Scientist: The target is a DUF7793 domain-containing protein from Flavobacterium, with the sequence MTELENEFIRFWIVDGILYSKFKREVNFDLDIIKKLIETRHAISNNVNQYWCYDVKEANEFPKECRDYADIHGQDFLFACALVINSHIQKFLFNTFLKLKKSKIPFQAFTDNEKAMEWLMEIKAKNES

The starting binder is DEEDDDDDDDDDGGGSSRRRRKDAAAVKVFLEMLKEMYEEVEAEIEAKKAGGDDDTGELEEELEEIRQWMKIVKRMLRRLEKQA

A model of the two together, with the target as the first chain:
């Protein structure tokens, strides 16, 4: 399975990288984060992924969603690149991720190409 | 505890006011997340001290780093909210 979608997000796999794109603007709540994680786990099919996670259409990510994602959101991942619109937000997320000491490599980018390059670098190191 | 930054007013720097509002909201959330981390590290330090473990140096360095980031982020938020 190399492509899967639900009502609000599409996932696909190309060259060993998992991509996603929201189909519309999304304000997160508990139902949405649960369905997102379920859909991502389904396409992962018990294989750890290098995820290029484009969140440019996502607006709100409240604490209950952050807590749920902290517990359930890192399964089946080798690494995650978060793609966002704002240089301020990129700086803040990268600072937070360093302080939080994430279990997997996790980094924010404002450029899809740089995010992909970073994931490919990690993939090459892991598979060498 | 403010530093002199009077010349950093960049109102109307060509950006969208919509982007500034989104950035201010995100900075606000990030500040709340830093406060939560600060409280968690503080509680861990207190729990170690109550248990007789005085090896808290790494946690205290972490606490100071979070405090410095909270200071920076509060300044960012004030700058963004000047546009209101």
């Amino acid at each position: 399975m190399t492509e899967l979608e639900n009502e609000f997000i599409r996932f696909w796999i190309v060259d060993g990288i998992l991509y996603s794109k929201f189909k519309r603007e999304v304000n997160f709540d508990l139902d949405i984060i649960k369905k997102l994680i379920e859909t991502r786990h389904a396409i992962s099919n018990n294989v750890n992924q290098y995820w290029c996670y484009d969140v440019k259409e996502a607006n709100e990510f409240p604490k209950e969603c952050r807590d749920y994602a902290d517990i359930h959101g890192q399964d089946f991942l080798f690494a995650c690149a978060l793609v966002i619109n704002s240089h301020i937000q990129k700086f803040l997320f990268n600072t937070f991720l360093k302080l939080k000491k994430s279990k997997i490599p996790f980094q924010a980018f404002t450029d899809n190409e740089k995010a992909m390059e970073w994931l490919m670098e990690i993939k090459a190191k892991n598979e060498s | 505890d403010e530093e002199d930054d009077d010349d950093d007013d960049d109102d109307d720097g060509g950006g969208s006011s919509r982007r500034r509002r989104k950035d201010a909201a995100a900075v606000k959330v990030f500040l709340e997340m830093l406060k939560e981390m600060y409280e968690e590290v503080e509680a861990e330090i207190e729990a170690k001290k109550a248990g007789g473990d005085d090896d808290t140096g790494e946690l205290e360095e972490e606490l100071e780093e979070i405090r410095q980031w909270m200071k920076i982020v509060k300044r960012m938020l004030r700058r963004l909210e000047k546009q209101a």

Colleague: None of these binders has been made or tested, so all structures and outcomes are predictions.

Scientist: The first design substitutes Phe30→Tyr in the binder's first helix and Glu62→Met in its second. The starting binder has no dependable placement on the target, so their contacts are unknown. Is it expected to keep, gain or lose binding?

Colleague: Likely to keep about the same level. Its placement stays uncertain, and we retain the starting design.

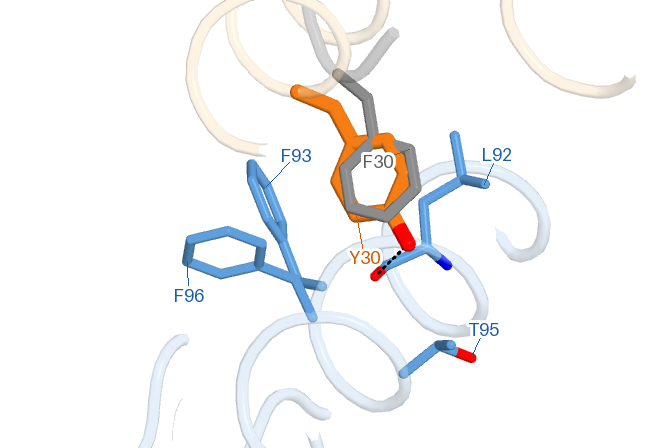
Phe30→Tyr near target Leu92, Phe93, Thr95 and Phe96, with the old side chain gray, the new one orange and target residues blue. Each close-up shows one of several predicted models, with close polar atoms joined by dashes; the text counts only contacts that most of the models share.

Scientist: Would you tag Ala26→Tyr with Phe30→Trp as better, worse or a tie?

Colleague: Worse, by prediction. Both add bulk a helical turn apart, but without a reliable pose I can't point to a clash.

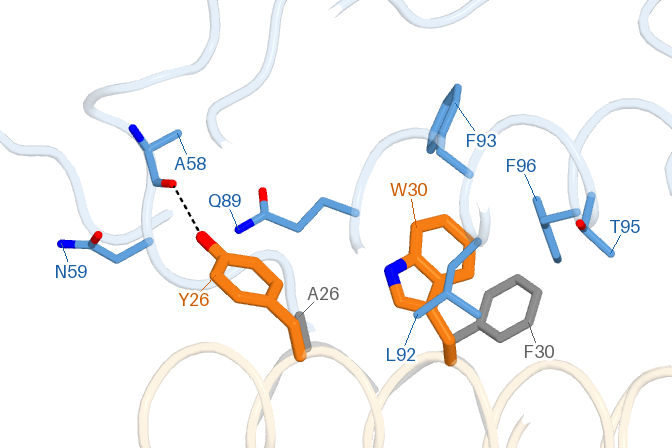
Ala26→Tyr and Phe30→Trp, with target residues including Gln89, Leu92 and Phe93.

Scientist: How do Ala26→Ser, Val29→Glu and Leu34→Val affect the modelled bound state?

Colleague: They destabilise it. All three make the first helix less hydrophobic, which may matter, though the binder's position remains unresolved.

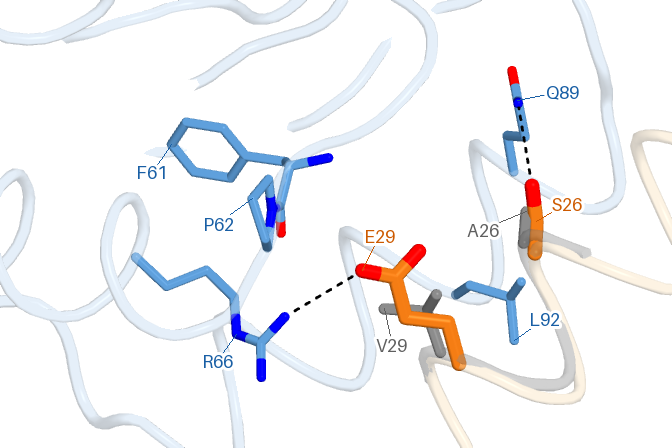
Ala26→Ser and Val29→Glu, with target residues including Phe61, Arg66 and Gln89.

Scientist: What are Lys22→Asn, Asp23→His and Val27→Met likely to do to binding?

Colleague: Likely diminish it. Two charged side chains disappear from the first helix, but there are no trustworthy contacts to explain the result.

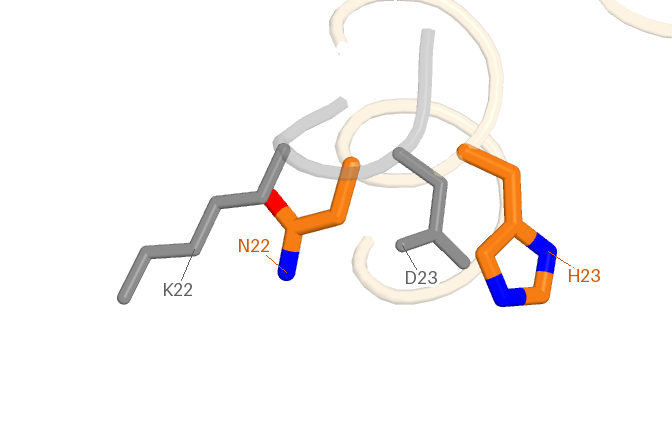
Lys22→Asn and Asp23→His, with the old binder laid onto the new pose and no target residue near enough to draw.

Scientist: Is Met37→Val with Trp69→Tyr, one in each helix, predicted to bind more strongly than the best design so far?

Colleague: No, about equally. Both side chains shrink, and the binder still finds no definite site.

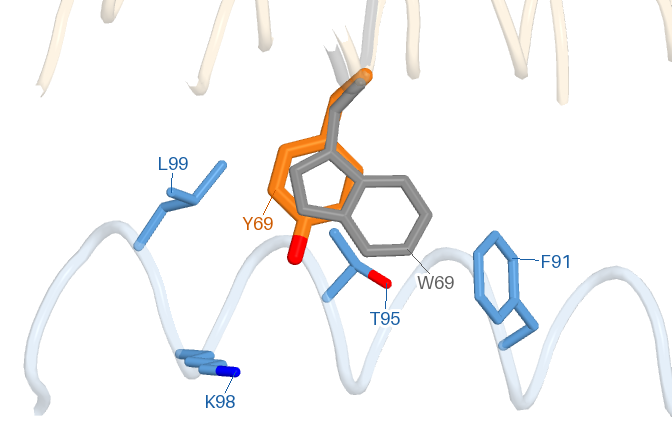
Trp69→Tyr beside target Phe91, Thr95, Lys98 and Leu99.

Scientist: Would Asp23→Tyr with Phe30→Trp be expected to bind better or worse?

Colleague: Worse than the best design so far. The first helix gains aromatic bulk, but where it lies on the target is still unclear.

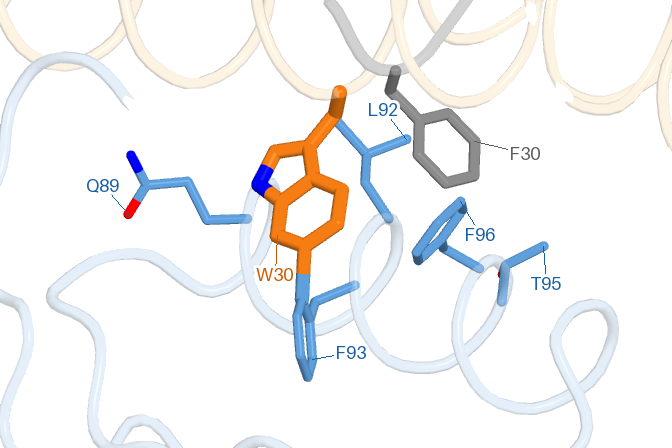
Phe30→Trp, with target residues including Leu92, Phe93 and Phe96.

Scientist: Should Phe30→Met with Glu40→Asp keep, gain or lose predicted binding?

Colleague: Likely keep it. Methionine preserves hydrophobicity and aspartate preserves charge, though neither settles the pose.

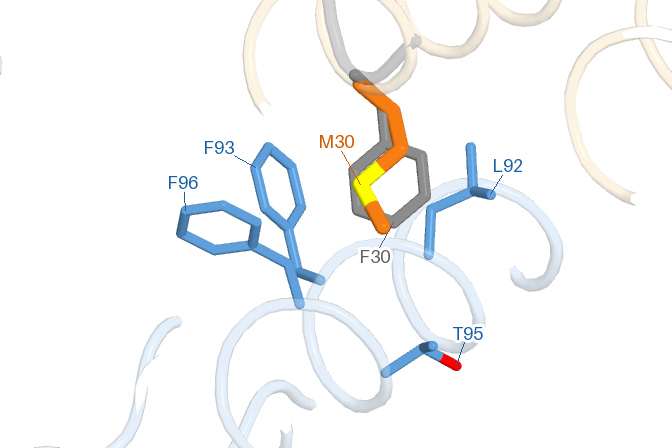
Phe30→Met beside target Leu92, Phe93, Thr95 and Phe96.

Scientist: Better, worse or tie for Phe30→Trp with Ile66→Gly?

Colleague: Predicted worse, again without a clear placement. Glycine could loosen the second helix. Trp30 also recurs in poorer designs, but always alongside another substitution.

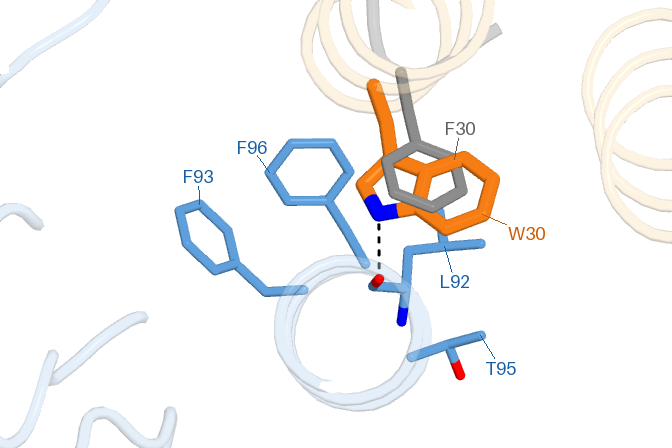
Phe30→Trp with target Leu92, Phe93, Thr95 and Phe96.

Scientist: How would you characterise the impact of Ala26→Lys, Glu36→Pro and Met76→Ile?

Colleague: The computed bound state is destabilised, and its geometry is uncertain. Proline lacks the backbone hydrogen a helix needs, so Pro36 is a plausible cause.

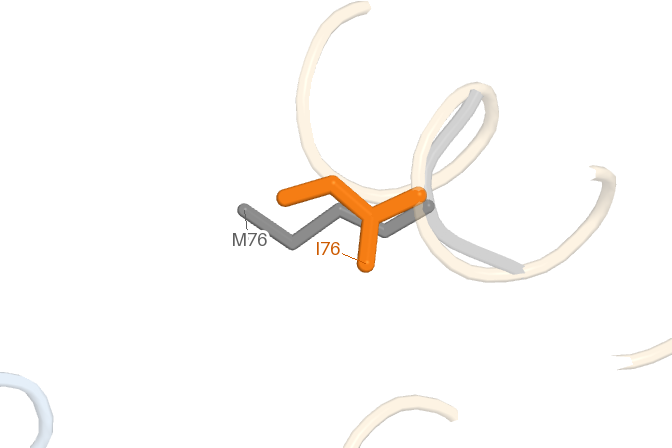
Met76→Ile, with the old binder laid onto the new pose and no target residue near enough to draw.

Scientist: What about Asp23→Gln, Glu65→Met and Met76→Leu? What are they likely to do to binding?

Colleague: Likely weaken it. The binder loses two negative charges, but the pose is too doubtful to say why it suffers. We still hold the starting design.

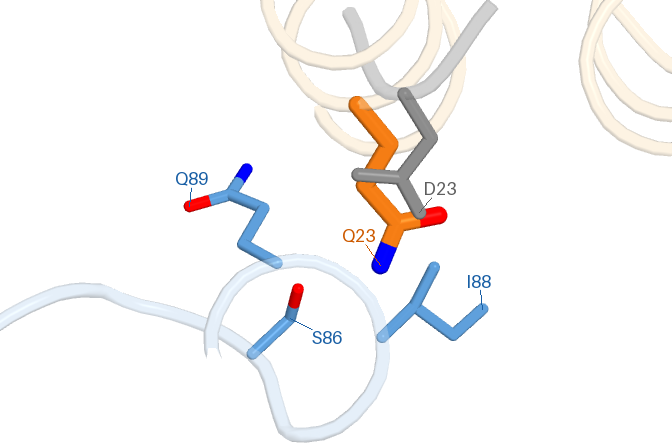
Asp23→Gln near target Ser86, Ile88 and Gln89.

Scientist: Next come Glu36→Asp in the first helix and Ile66→Val in the second. Is this predicted to be a stronger binder?

Colleague: Yes, stronger, and it now takes a defined position. Binder Asp36 forms salt bridges with target Lys63 and Arg66, while binder Val66 makes no consistent target contact. The shorter acid may suit that basic pair, although the valine could help through helix packing. Both substitutions carry forward.

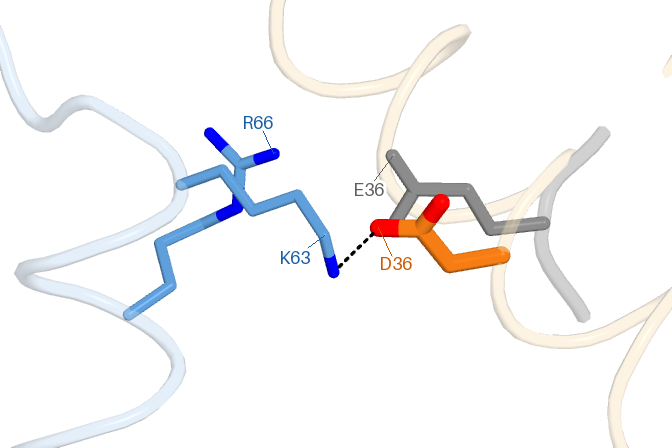
Glu36→Asp with target Lys63 and Arg66.

Scientist: Binder Ala26 rests against target Gln89. Would Ala26→Thr be expected to bind better or worse than the best design so far?

Colleague: Neither; about the same. Thr26 keeps that contact, so there seems to be room for it. Binder Arg19 loses its hydrogen bond to the backbone of target Asn85, and binder Asp23 loses those to target Ser86 and Gln89, with little apparent cost. Alanine stays.

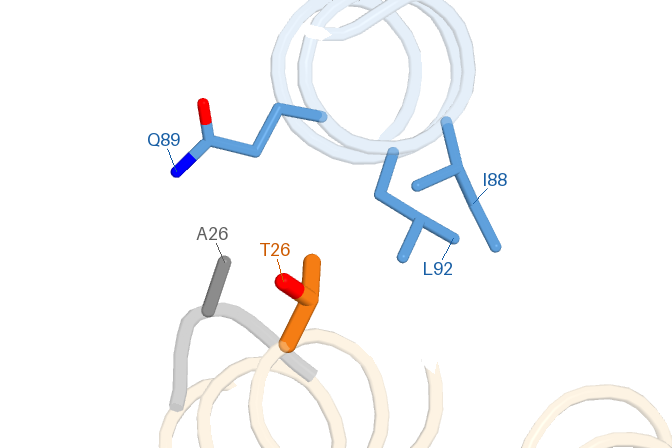
Ala26→Thr near target Ile88, Gln89 and Leu92.

Scientist: Binder Leu34 only grazes target Leu99. Is Leu34→Phe expected to keep, gain or lose binding?

Colleague: Likely to gain a great deal. Phe34 lies against target Thr95, Phe96 and Leu99, while binder Phe30 gives up its contact with Phe96. The ring probably covers a largely hydrophobic patch that leucine hardly reached. This substitution acts alone, so it earns the credit, and we keep it.

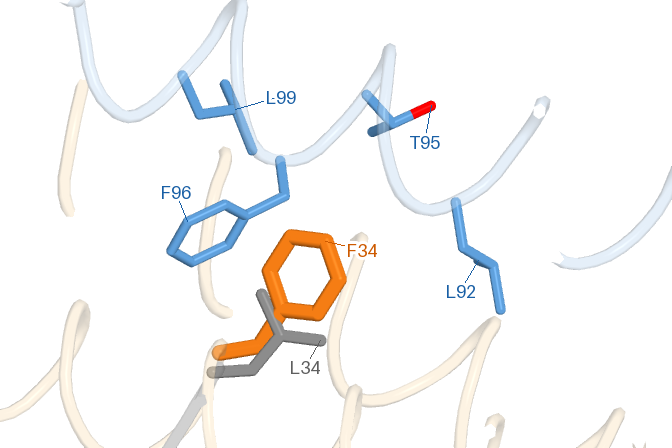
Leu34→Phe among target Leu92, Thr95, Phe96 and Leu99.

Scientist: Binder Met33 touches target Arg66 and Phe96, and binder Glu40 pairs with target Lys100. How would you tag Met33→Phe with Glu40→Lys?

Colleague: Worse, as modelled. Phe33 keeps those neighbours and adds target Phe61. Lys40 makes a salt bridge with target Asp70 but puts a positive charge beside Lys100, and binder Asp23 loses its hydrogen bond to target Gln89. Repulsion may outweigh the new contacts, or the rigid ring may fit less well than methionine. Neither is kept.

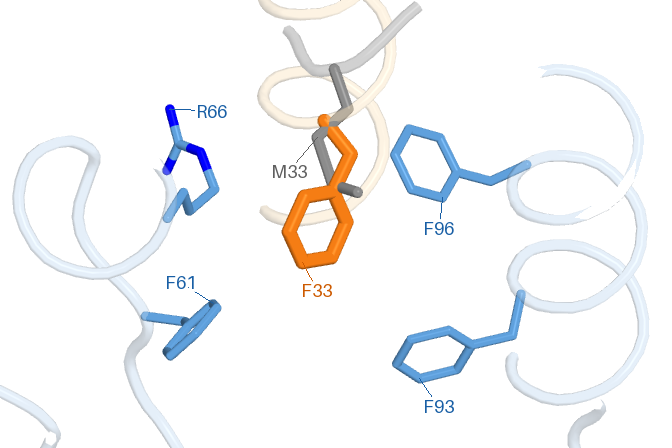
Met33→Phe among target Phe61, Arg66, Phe93 and Phe96.

Scientist: Binder Glu32 pairs with target Arg66, Phe34 covers the patch just described, and Trp69 lies on target Phe91, Thr95 and Leu99. What do Glu32→Tyr, Phe34→Thr and Trp69→Val do to the predicted bound state?

Colleague: They destabilise it severely, and the binder no longer has a reliable placement. Removing an acid and two large rings probably strips away too much of the interface, though their shares can't be separated. We discard all three.

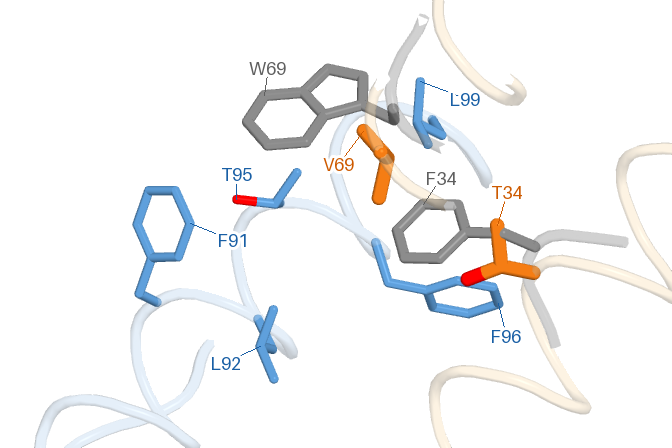
Phe34→Thr and Trp69→Val, with target residues including Phe91, Thr95, Phe96 and Leu99.

Scientist: Binder Lys22 brushes target Glu25, Asn59 and Gln89, Ala26 meets Gln89, and binder Glu62 pairs with target Lys101. What are Lys22→Leu, Ala26→Leu and Glu62→Arg likely to do to binding?

Colleague: Likely very little. Leu22 has no lasting target contact, and Leu26 stays against Gln89. Arg62 trades the salt bridge for contact with Lys101 and a hydrogen bond to the backbone of target Leu99. Binder Asp23 loses its bonds to target Ser86 and Gln89, and binder Val27 leaves target Leu92. Gains and losses may cancel, and the best design so far stands.

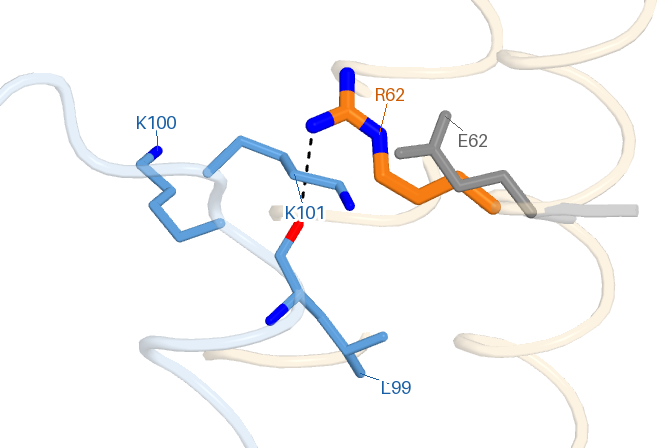
Glu62→Arg beside target Leu99, Lys100 and Lys101.

Scientist: Binder Glu2 sits in a loop with no regular target contact, Val27 touches target Leu92, and Phe30 touches target Leu92 and Phe93. Do Glu2→Ile, Val27→Ala and Phe30→Val give a stronger predicted binder?

Colleague: Yes, stronger. Ile2 still has no steady partner, Ala27 just skims Leu92, and Val30 keeps both neighbours. Binder Arg18 gains a salt bridge with target Glu57, while binder Arg19 and Ala26 reach target Ser86 and Phe93, respectively. Smaller side chains may let the helix settle closer, though no single substitution can be credited. All three are kept.

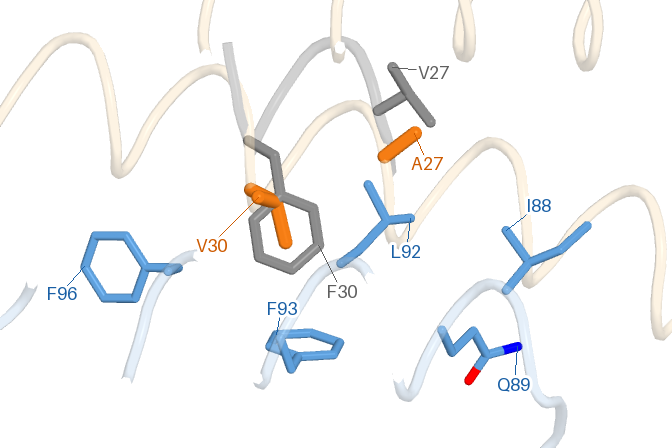
Val27→Ala and Phe30→Val, with target residues including Leu92, Phe93 and Phe96.

Scientist: Which design is best overall?

Colleague: That last one, with Glu2→Ile, Val27→Ala, Phe30→Val, Leu34→Phe, Glu36→Asp and Ile66→Val. It has a well-defined modelled interface and is predicted to bind far better than the start. Its sequence is DIEDDDDDDDDDGGGSSRRRRKDAAAAKVVLEMFKDMYEEVEAEIEAKKAGGDDDTGELEEELEEVRQWMKIVKRMLRRLEKQA

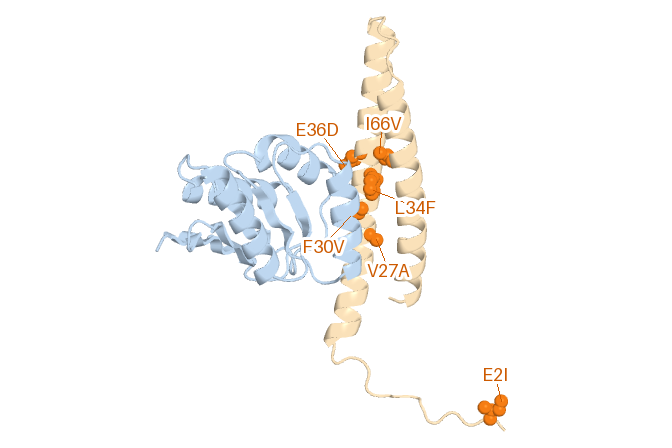
The final complex, with the target pale blue, the binder pale orange and side chains that differ from the start as orange spheres.

Scientist: So what does this target want from a binder?

Colleague: The predictions favor hydrophobic cover along the target helix bearing Ile88, Phe91, Leu92, Phe93, Phe96 and Leu99. The clearest preference is for phenylalanine at binder position 34. Binder Met33 and Met37 flank it, and Trp69, Val73, Met76 and Leu80 extend the cover from the second helix. Smaller side chains at binder positions 27 and 30 appear to suit the area around target Leu92, while position 26 seems more tolerant.

At the rim, the favored design matches charges: binder Asp36 with target Lys63 and Arg66, binder Glu40 and Glu62 with target Lys100 and Lys101, and binder Arg18 and Lys22 with target Glu57 and Glu25. Binder Asp23 hydrogen-bonds to target Ser86 and Gln89, though those bonds can go with little predicted loss.

The warnings come from combined substitutions, so they are less certain. The predictions argue against shrinking the rings at binder positions 34 and 69 together, tryptophan at 30, lysine at 40, and proline or glycine within the helices.